A glutamate juts from a helix of the target, a DUF3717 domain-containing protein, placing a negative charge beside a largely hydrophobic surface. The binder is an antibody Fv. All structures and effects on binding described here are computed, not measured, and may be mistaken.

Target sequence: MSEISIHELEAAINFWRARSPSSGDELVLCKEASALSKPYALMIVQRQHTLSPDRLDGIAKLAWQSYVHLKNSL

Starting design: VH: EVQLVQSGAEVKKPGSSVKVSCKASGGTFSNYAISWVRQAPGQGLEWMGAIFPKFGLANYAQKFQGRVTITADESTSTAYMELSSLRSEDTAVYYCARGTFFPFLLVYWGQGTLVTVSS VL: NFMLTQPHSVSESPGKTVTISCTRSSGSISSSYVQWYQQRPGSAPTTVIYENNKRPSGVPDRFSGSIDSSSNSASLTISGLKTEDEADYYCQSFDYFFSPAIFGGGTKLTVL

In silico complex, binder last:
Amino acid sequence: MSEISIHELEAAINFWRARSPSSGDELVLCKEASALSKPYALMIVQRQHTLSPDRLDGIAKLAWQSYVHLKNSL
Amino acid sequence: EVQLVQSGAEVKKPGSSVKVSCKASGGTFSNYAISWVRQAPGQGLEWMGAIFPKFGLANYAQKFQGRVTITADESTSTAYMELSSLRSEDTAVYYCARGTFFPFLLVYWGQGTLVTVSS
Amino acid sequence: NFMLTQPHSVSESPGKTVTISCTRSSGSISSSYVQWYQQRPGSAPTTVIYENNKRPSGVPDRFSGSIDSSSNSASLTISGLKTEDEADYYCQSFDYFFSPAIFGGGTKLTVL
């Protein structure tokens, strides 16, 4: 898998924000986007221009993998 | 409704430090970056740094590296900016602003805190 | 690092349309989002445009933002000008890693 740029990670976050149904609990609404926000913040603070997909874990890894799969199916 | 309320104006002597607070209400505090922006009299806007409270991660403008410390207290929904070794050119209005999920998109602004540095 | 260049001042009559430009000196204007802030004298800034062309709740639709990759610039357009629109306007963008928030120098809008 190719390295993830900050713009690609941002696109994944926006993809999940657009597809999450609205609810009264902001944390529930943003589960996948919330999980991806940590590697996004770390890239910024640590000045990492790319992120290896293999470095994602837990819900963040699943959110990324599902995004790539669903994006390609459209 | 998101509101950012800052601490009151301060008068400081050169060489001292100032710590400005920014209390957020409405919405989720920890999920959004808080930026600090200053404006000297008659001048434009200047970004100083930001904090991601959820992660405890701060980022600073190079100009202020070593003089500025930005912190957050999630239990009180309050961010702080401390600027040390004050000089007369640090006289400015200091604003906090909340980003969206994208930390550099400032949507909600505090009312500003005037810091005057004079002998 | 890059700079954002705005005209120092613009003026126009009530009811007319004004466009304020914001030109990026290096790198592409499209590589990051552009915001626009309105600041009335003695007041804190408020956001009128974020993410290039989106309006926060409460901002009238006569405010619009656009990006032009060919001139490497962003524009704020205000139609149906009102006297209450008289303010300073700042564009802002960023480089994720080196310049997390870069402001233009500001444009004073006068509504005659």

Binder residues carry H: for the heavy chain or L: for the light chain, and target residues have no prefix. Numbering runs sequentially along each chain. The starting design serves as the current lead until a mutant outperforms it.

## Mutant 1

What does H:F55K/H:N59W/L:F97L do? Predicted affinity falls sharply, and the mutant is dropped. In the current lead, H:F55 in CDR-H2 lies against S37, K38 and A41, H:N59 grazes I44, and L:F97 in CDR-L3 meets I6, R47, Q48 and H49. The mutant cannot be placed reliably. A lysine near K38 might be repelled, but no single mutation can be blamed.

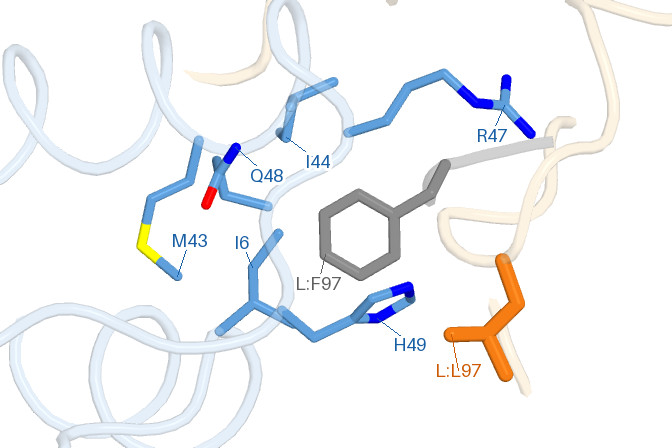
L:F97L is shown with the old side chain in gray, the new one in orange, and target residues including I6, R47, Q48 and H49 in blue. In every panel, a dashed line is a polar contact in that particular model; only those that persist from model to model count as bonds in the text.

## Mutant 2

How does H:T28S/H:F101Y/L:Y96F fare? It is predicted to be very harmful and is discarded. H:T28 has no stable contact, H:F101 in CDR-H3 touches I13 and S37, and L:Y96 in CDR-L3 rests on I6 and H7 while hydrogen bonding to E10. Phenylalanine lacks the hydroxyl for that bond, a possible cause, though the mutant has no dependable structure to check.

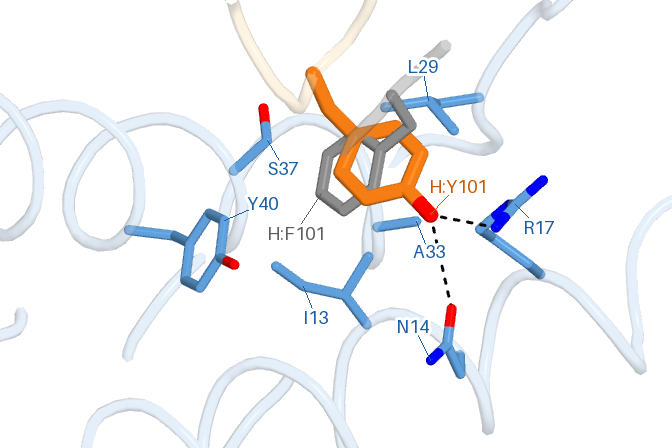
H:F101Y appears with target residues including I13, L29, S37 and Y40.

## Mutant 3

What comes of H:F55Y/H:F101Y/H:P103A? Predicted affinity holds about steady, so the current lead stays. H:Y55 trades contact with A41 for a hydrogen bond to S37, and H:Y101 adds L29, while H:A103 loses the proline's contacts with Y40 and I44. Elsewhere, H:F102 gains I13 and L:Y96 settles against E10. Gains and losses may cancel.

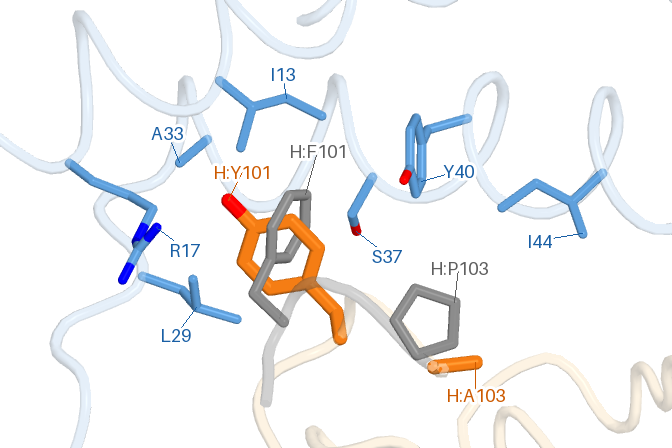
H:F101Y/H:P103A is drawn with target residues including I13, L29, S37, Y40 and I44.

## Mutant 4

What happens with L:F97S alone? It is predicted to impair binding and is not kept. No reliable pose emerges, but a small polar serine probably cannot replace the ring that spans I6 and the R47, Q48 and H49 loop.

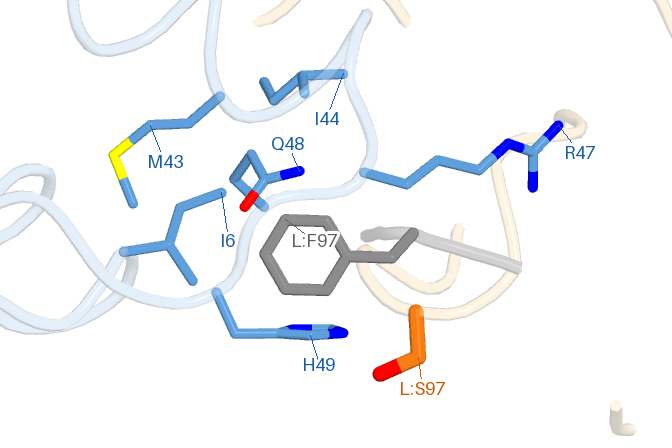
L:F97S is shown with target residues including I6, R47, Q48 and H49.

## Mutant 5

How does H:F102L/L:F97T/L:F98Q compare? Predicted affinity decreases, leaving the current lead in place. In CDR-H3, H:L102 keeps Y40 but loses E10, and L:T97 retains only H49. L:Q98 turns a faint contact with R47 into a backbone hydrogen bond, and H:T100 reaches L27. These gains apparently fail to repay the lost aromatic packing.

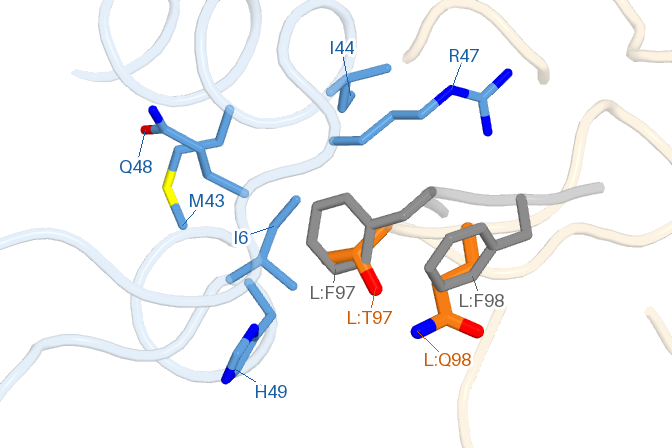
L:F97T/L:F98Q appears with target residues including I6, R47 and H49.

## Mutant 6

What is the effect of H:P53I? Predicted affinity rises, and this mutant becomes the current lead. Neither residue at this CDR-H2 position holds a target contact. H:F102 gains I13 and L:Y96 settles against E10, but mutant 3 shows those changes without benefit, so the contacts leave the result unexplained. Replacing proline may let the loop adjust.

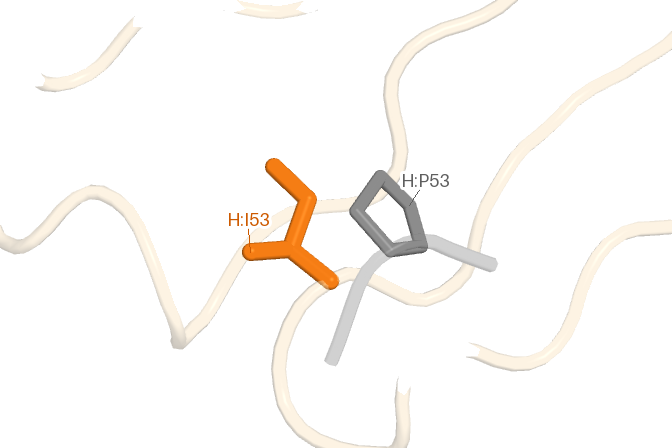
H:P53I is shown with no target residue near enough to draw.

## Mutant 7

Where does H:Y32H take the design? It is predicted to be harmless, with no gain to carry forward. The CDR-H1 tyrosine only brushes E26 and L27, whereas histidine sits more firmly against L27. Either ring seems acceptable beside this target loop.

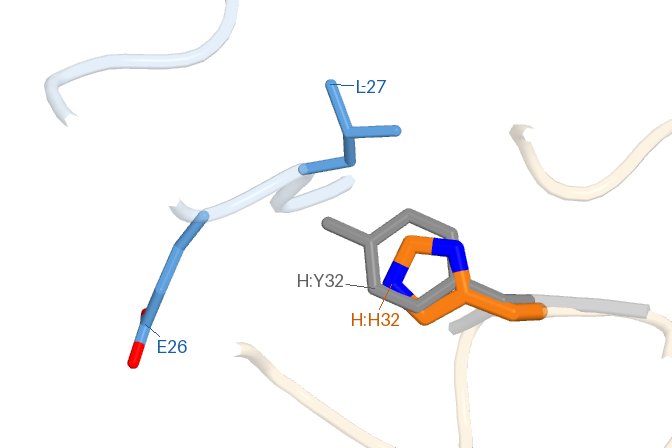
H:Y32H is drawn beside target residues E26 and L27.

## Mutant 8

What follows from H:T28S/H:F55W/L:Y33F? Predicted affinity barely moves, and the current lead stands. H:S28 comes just within reach of D25 and V28. H:W55 keeps S37 and K38 and gives up A41, while adding a hydrogen bond to S37. L:F33 loses a marginal contact with E10, and H:F102 leaves I13. Position H:55 appears to have room for a larger ring.

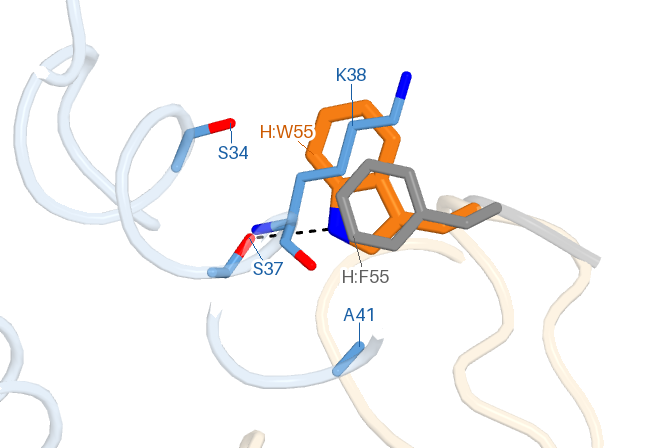
H:F55W appears with target residues S34, S37, K38 and A41.

## Mutant 9

What does L:F94Y change? Predicted affinity is about the same, so the mutant is set aside. The CDR-L3 phenylalanine has no lasting target contact, while tyrosine hydrogen bonds to E10. A new bond need not bring a net gain, perhaps because both partners must first shed water.

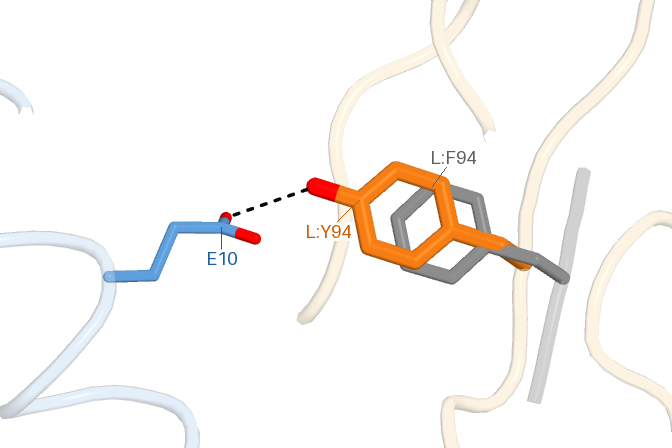
L:F94Y is shown with target residue E10.

## Mutant 10

How does H:F52M/H:F101W/L:Y33S turn out? It is expected to reduce affinity and is dropped. H:F52 in CDR-H2 covers A41, I44 and V45, but methionine reaches only A41. H:W101 adds I13 to L29, S37 and Y40, as H:F102 loses I13. L:S33 gives up a light touch on E10. Uncovering the hydrophobic helix face is a plausible cost, though it is not tested separately.

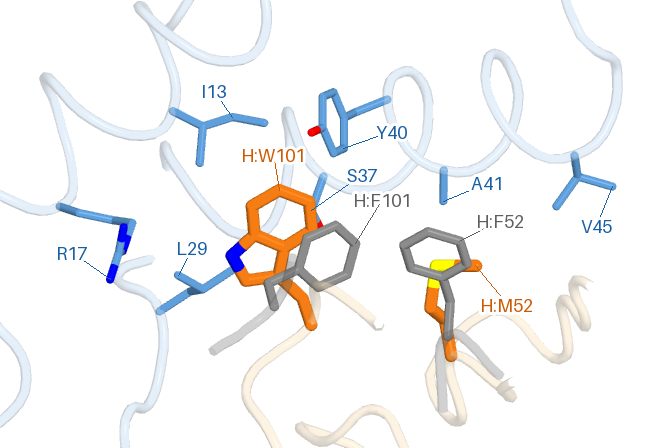
H:F52M/H:F101W is drawn with target residues including I13, Y40, A41 and V45.

## Mutant 11

What results from L:S31D? It is predicted to be neutral, and the current lead is retained. Both serine and aspartate at this CDR-L1 position make a backbone hydrogen bond with H7, which may be why the side chain matters little.

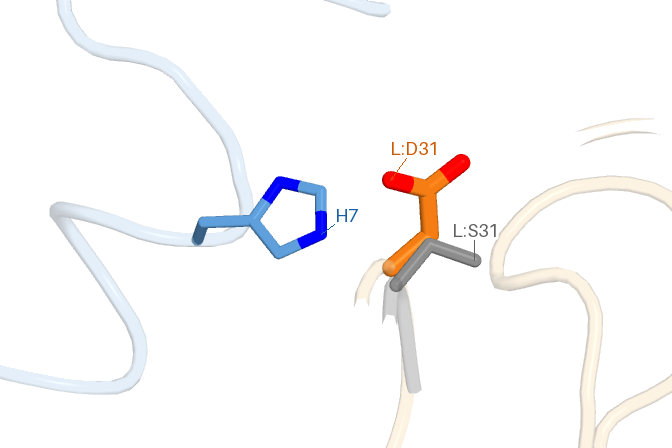
L:S31D appears next to target residue H7.

## Mutant 12

How does the design respond to H:L57V? Predicted affinity falls, so leucine stays. In CDR-H2 it contacts A41 and L42, while the shorter valine meets V45 instead. Distant contacts shift too: L:Y33 bonds to E10 and L:Y50 meets L27, but H:F102 leaves I13, L:Y96 loses its packing against E10, and L:K54 approaches the similarly positive R17. Leucine's reach may help set how the whole Fv sits.

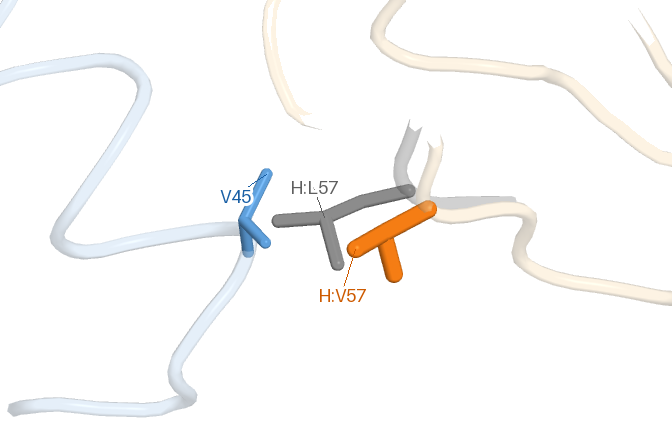
H:L57V is shown with target residue V45, the old binder overlaid on the new pose.

## Mutant 13

What does L:Y96D bring? It is predicted to impair binding severely and is discarded. The tyrosine lies against I6, H7, E10 and Y40 and hydrogen bonds to E10. The mutant's placement is uncertain, but aspartate would probably remove that packing and confront E10 with another negative charge.

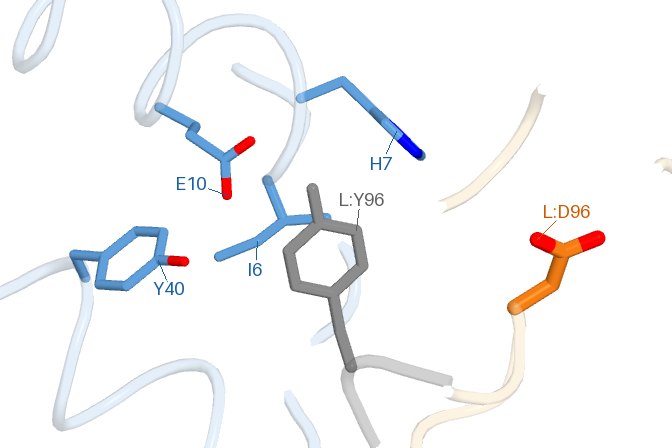
L:Y96D is overlaid on the earlier design's pose, with target residues I6, H7, E10 and Y40.

## Mutant 14

What about H:F102N? It is expected to enhance affinity and joins H:P53I in the current lead. The phenylalanine contacts E10, I13, N14, R17 and Y40, a fairly polar setting for a hydrophobic ring. Asparagine stays against Y40 and hydrogen bonds to both E10 and Y40, while H:F101 exchanges S37 for E10. Satisfying these polar groups seems to matter more than covering them, and the leucine in mutant 5 has no side-chain group for such bonds.

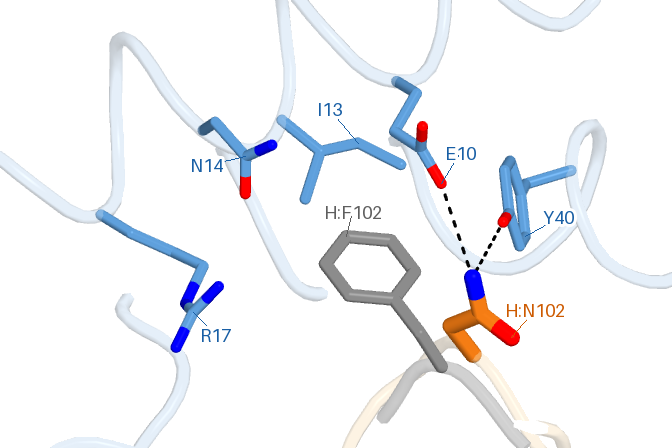
H:F102N is drawn among target residues E10, I13, N14, R17 and Y40.

## Mutant 15

How does L:Y33F perform alone? Predicted affinity is essentially unchanged, and tyrosine is kept. This CDR-L1 ring goes from skimming E10 to resting against it, and H:N31 gains a hydrogen bond to S34. The hydroxyl appears dispensable in this setting.

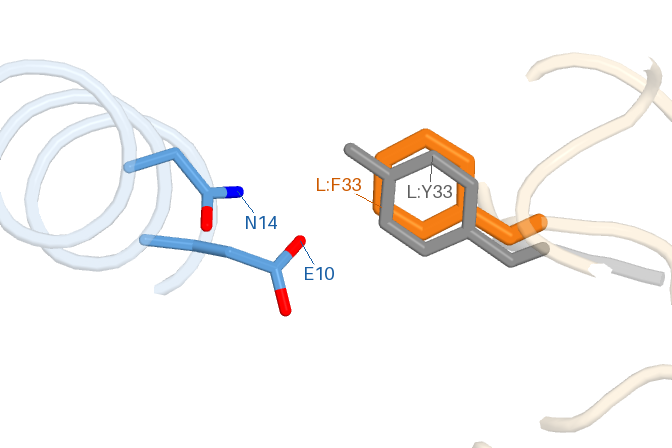
L:Y33F appears with target residues E10 and N14.

## Mutant 16

What is the outcome of H:G99I? Predicted affinity decreases steeply, so glycine remains. It has no steady target contact, and isoleucine merely grazes L27, while H:Y32 loses L27 and H:F101 loses E10. Glycine can adopt backbone shapes that branched residues resist, so the mutation may distort CDR-H3 or crowd its neighbors.

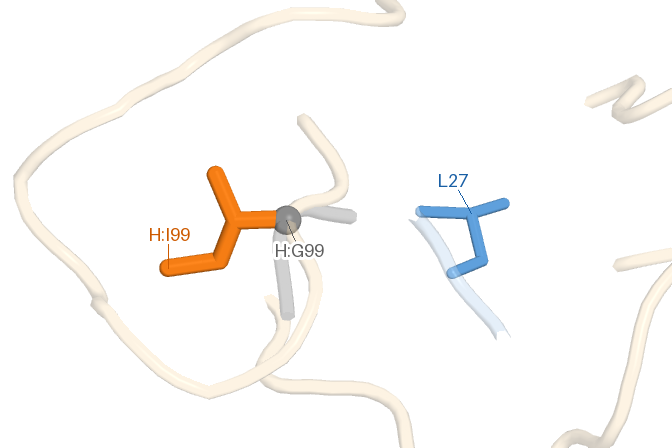
H:G99I is shown beside target residue L27.

## Mutant 17

What does H:A33P/H:F55Y/L:F94Y do? The combination is predicted to be helpful and becomes the current lead. Position H:33 in CDR-H1 has no stable target contact before or after, though proline may stiffen the loop. H:Y55 keeps K38 and A41 and now hydrogen bonds to S37. L:Y94 reaches E10, both touching it and hydrogen bonding to it. Elsewhere, L:Y33 bonds to N14 and L:F98 leaves H49. Both tyrosines appear in earlier neutral mutants on other backgrounds, so no one mutation can take the credit.

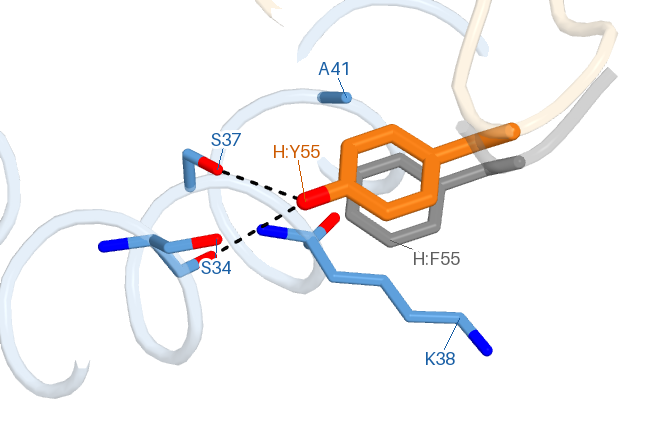
H:F55Y is drawn with target residues S34, S37, K38 and A41.

## The resulting design

Mutant 17 is the best overall, carrying H:A33P/H:P53I/H:F55Y/H:F102N/L:F94Y. Its predicted binding is far better than that of the starting design, with moderate confidence in the modelled interface.

Final design: VH: EVQLVQSGAEVKKPGSSVKVSCKASGGTFSNYPISWVRQAPGQGLEWMGAIFIKYGLANYAQKFQGRVTITADESTSTAYMELSSLRSEDTAVYYCARGTFNPFLLVYWGQGTLVTVSS VL: NFMLTQPHSVSESPGKTVTISCTRSSGSISSSYVQWYQQRPGSAPTTVIYENNKRPSGVPDRFSGSIDSSSNSASLTISGLKTEDEADYYCQSYDYFFSPAIFGGGTKLTVL

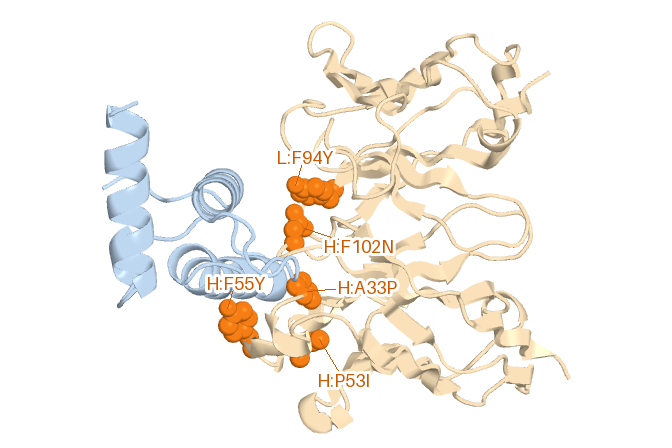
The whole final complex shows the target in pale blue and the binder in pale orange, with side chains that differ from the start as orange spheres.

## What this target wants

Around E10, the predictions favor neutral hydrogen bond donors: asparagine at H:102 and tyrosine at L:96, with tyrosine also fitting at L:94. Nearby, H:F101 covers I13 and Y40, and L:E51 forms a salt bridge with R17.

On the helix face from A41 to V45, they favor large hydrophobic side chains, namely leucine at H:57 and probably phenylalanine at H:52, with H:F104 also covering I44. Position H:55 accepts several aromatics beside S37 and K38. At L:97, phenylalanine is preferred for spanning I6 and the loop from R47 to H49.

The predictions argue against aspartate at L:96, smaller residues at L:97 or H:57, and bulk in place of H:G99. They also favor isoleucine at H:53, which suggests that a loop position can matter without touching the target.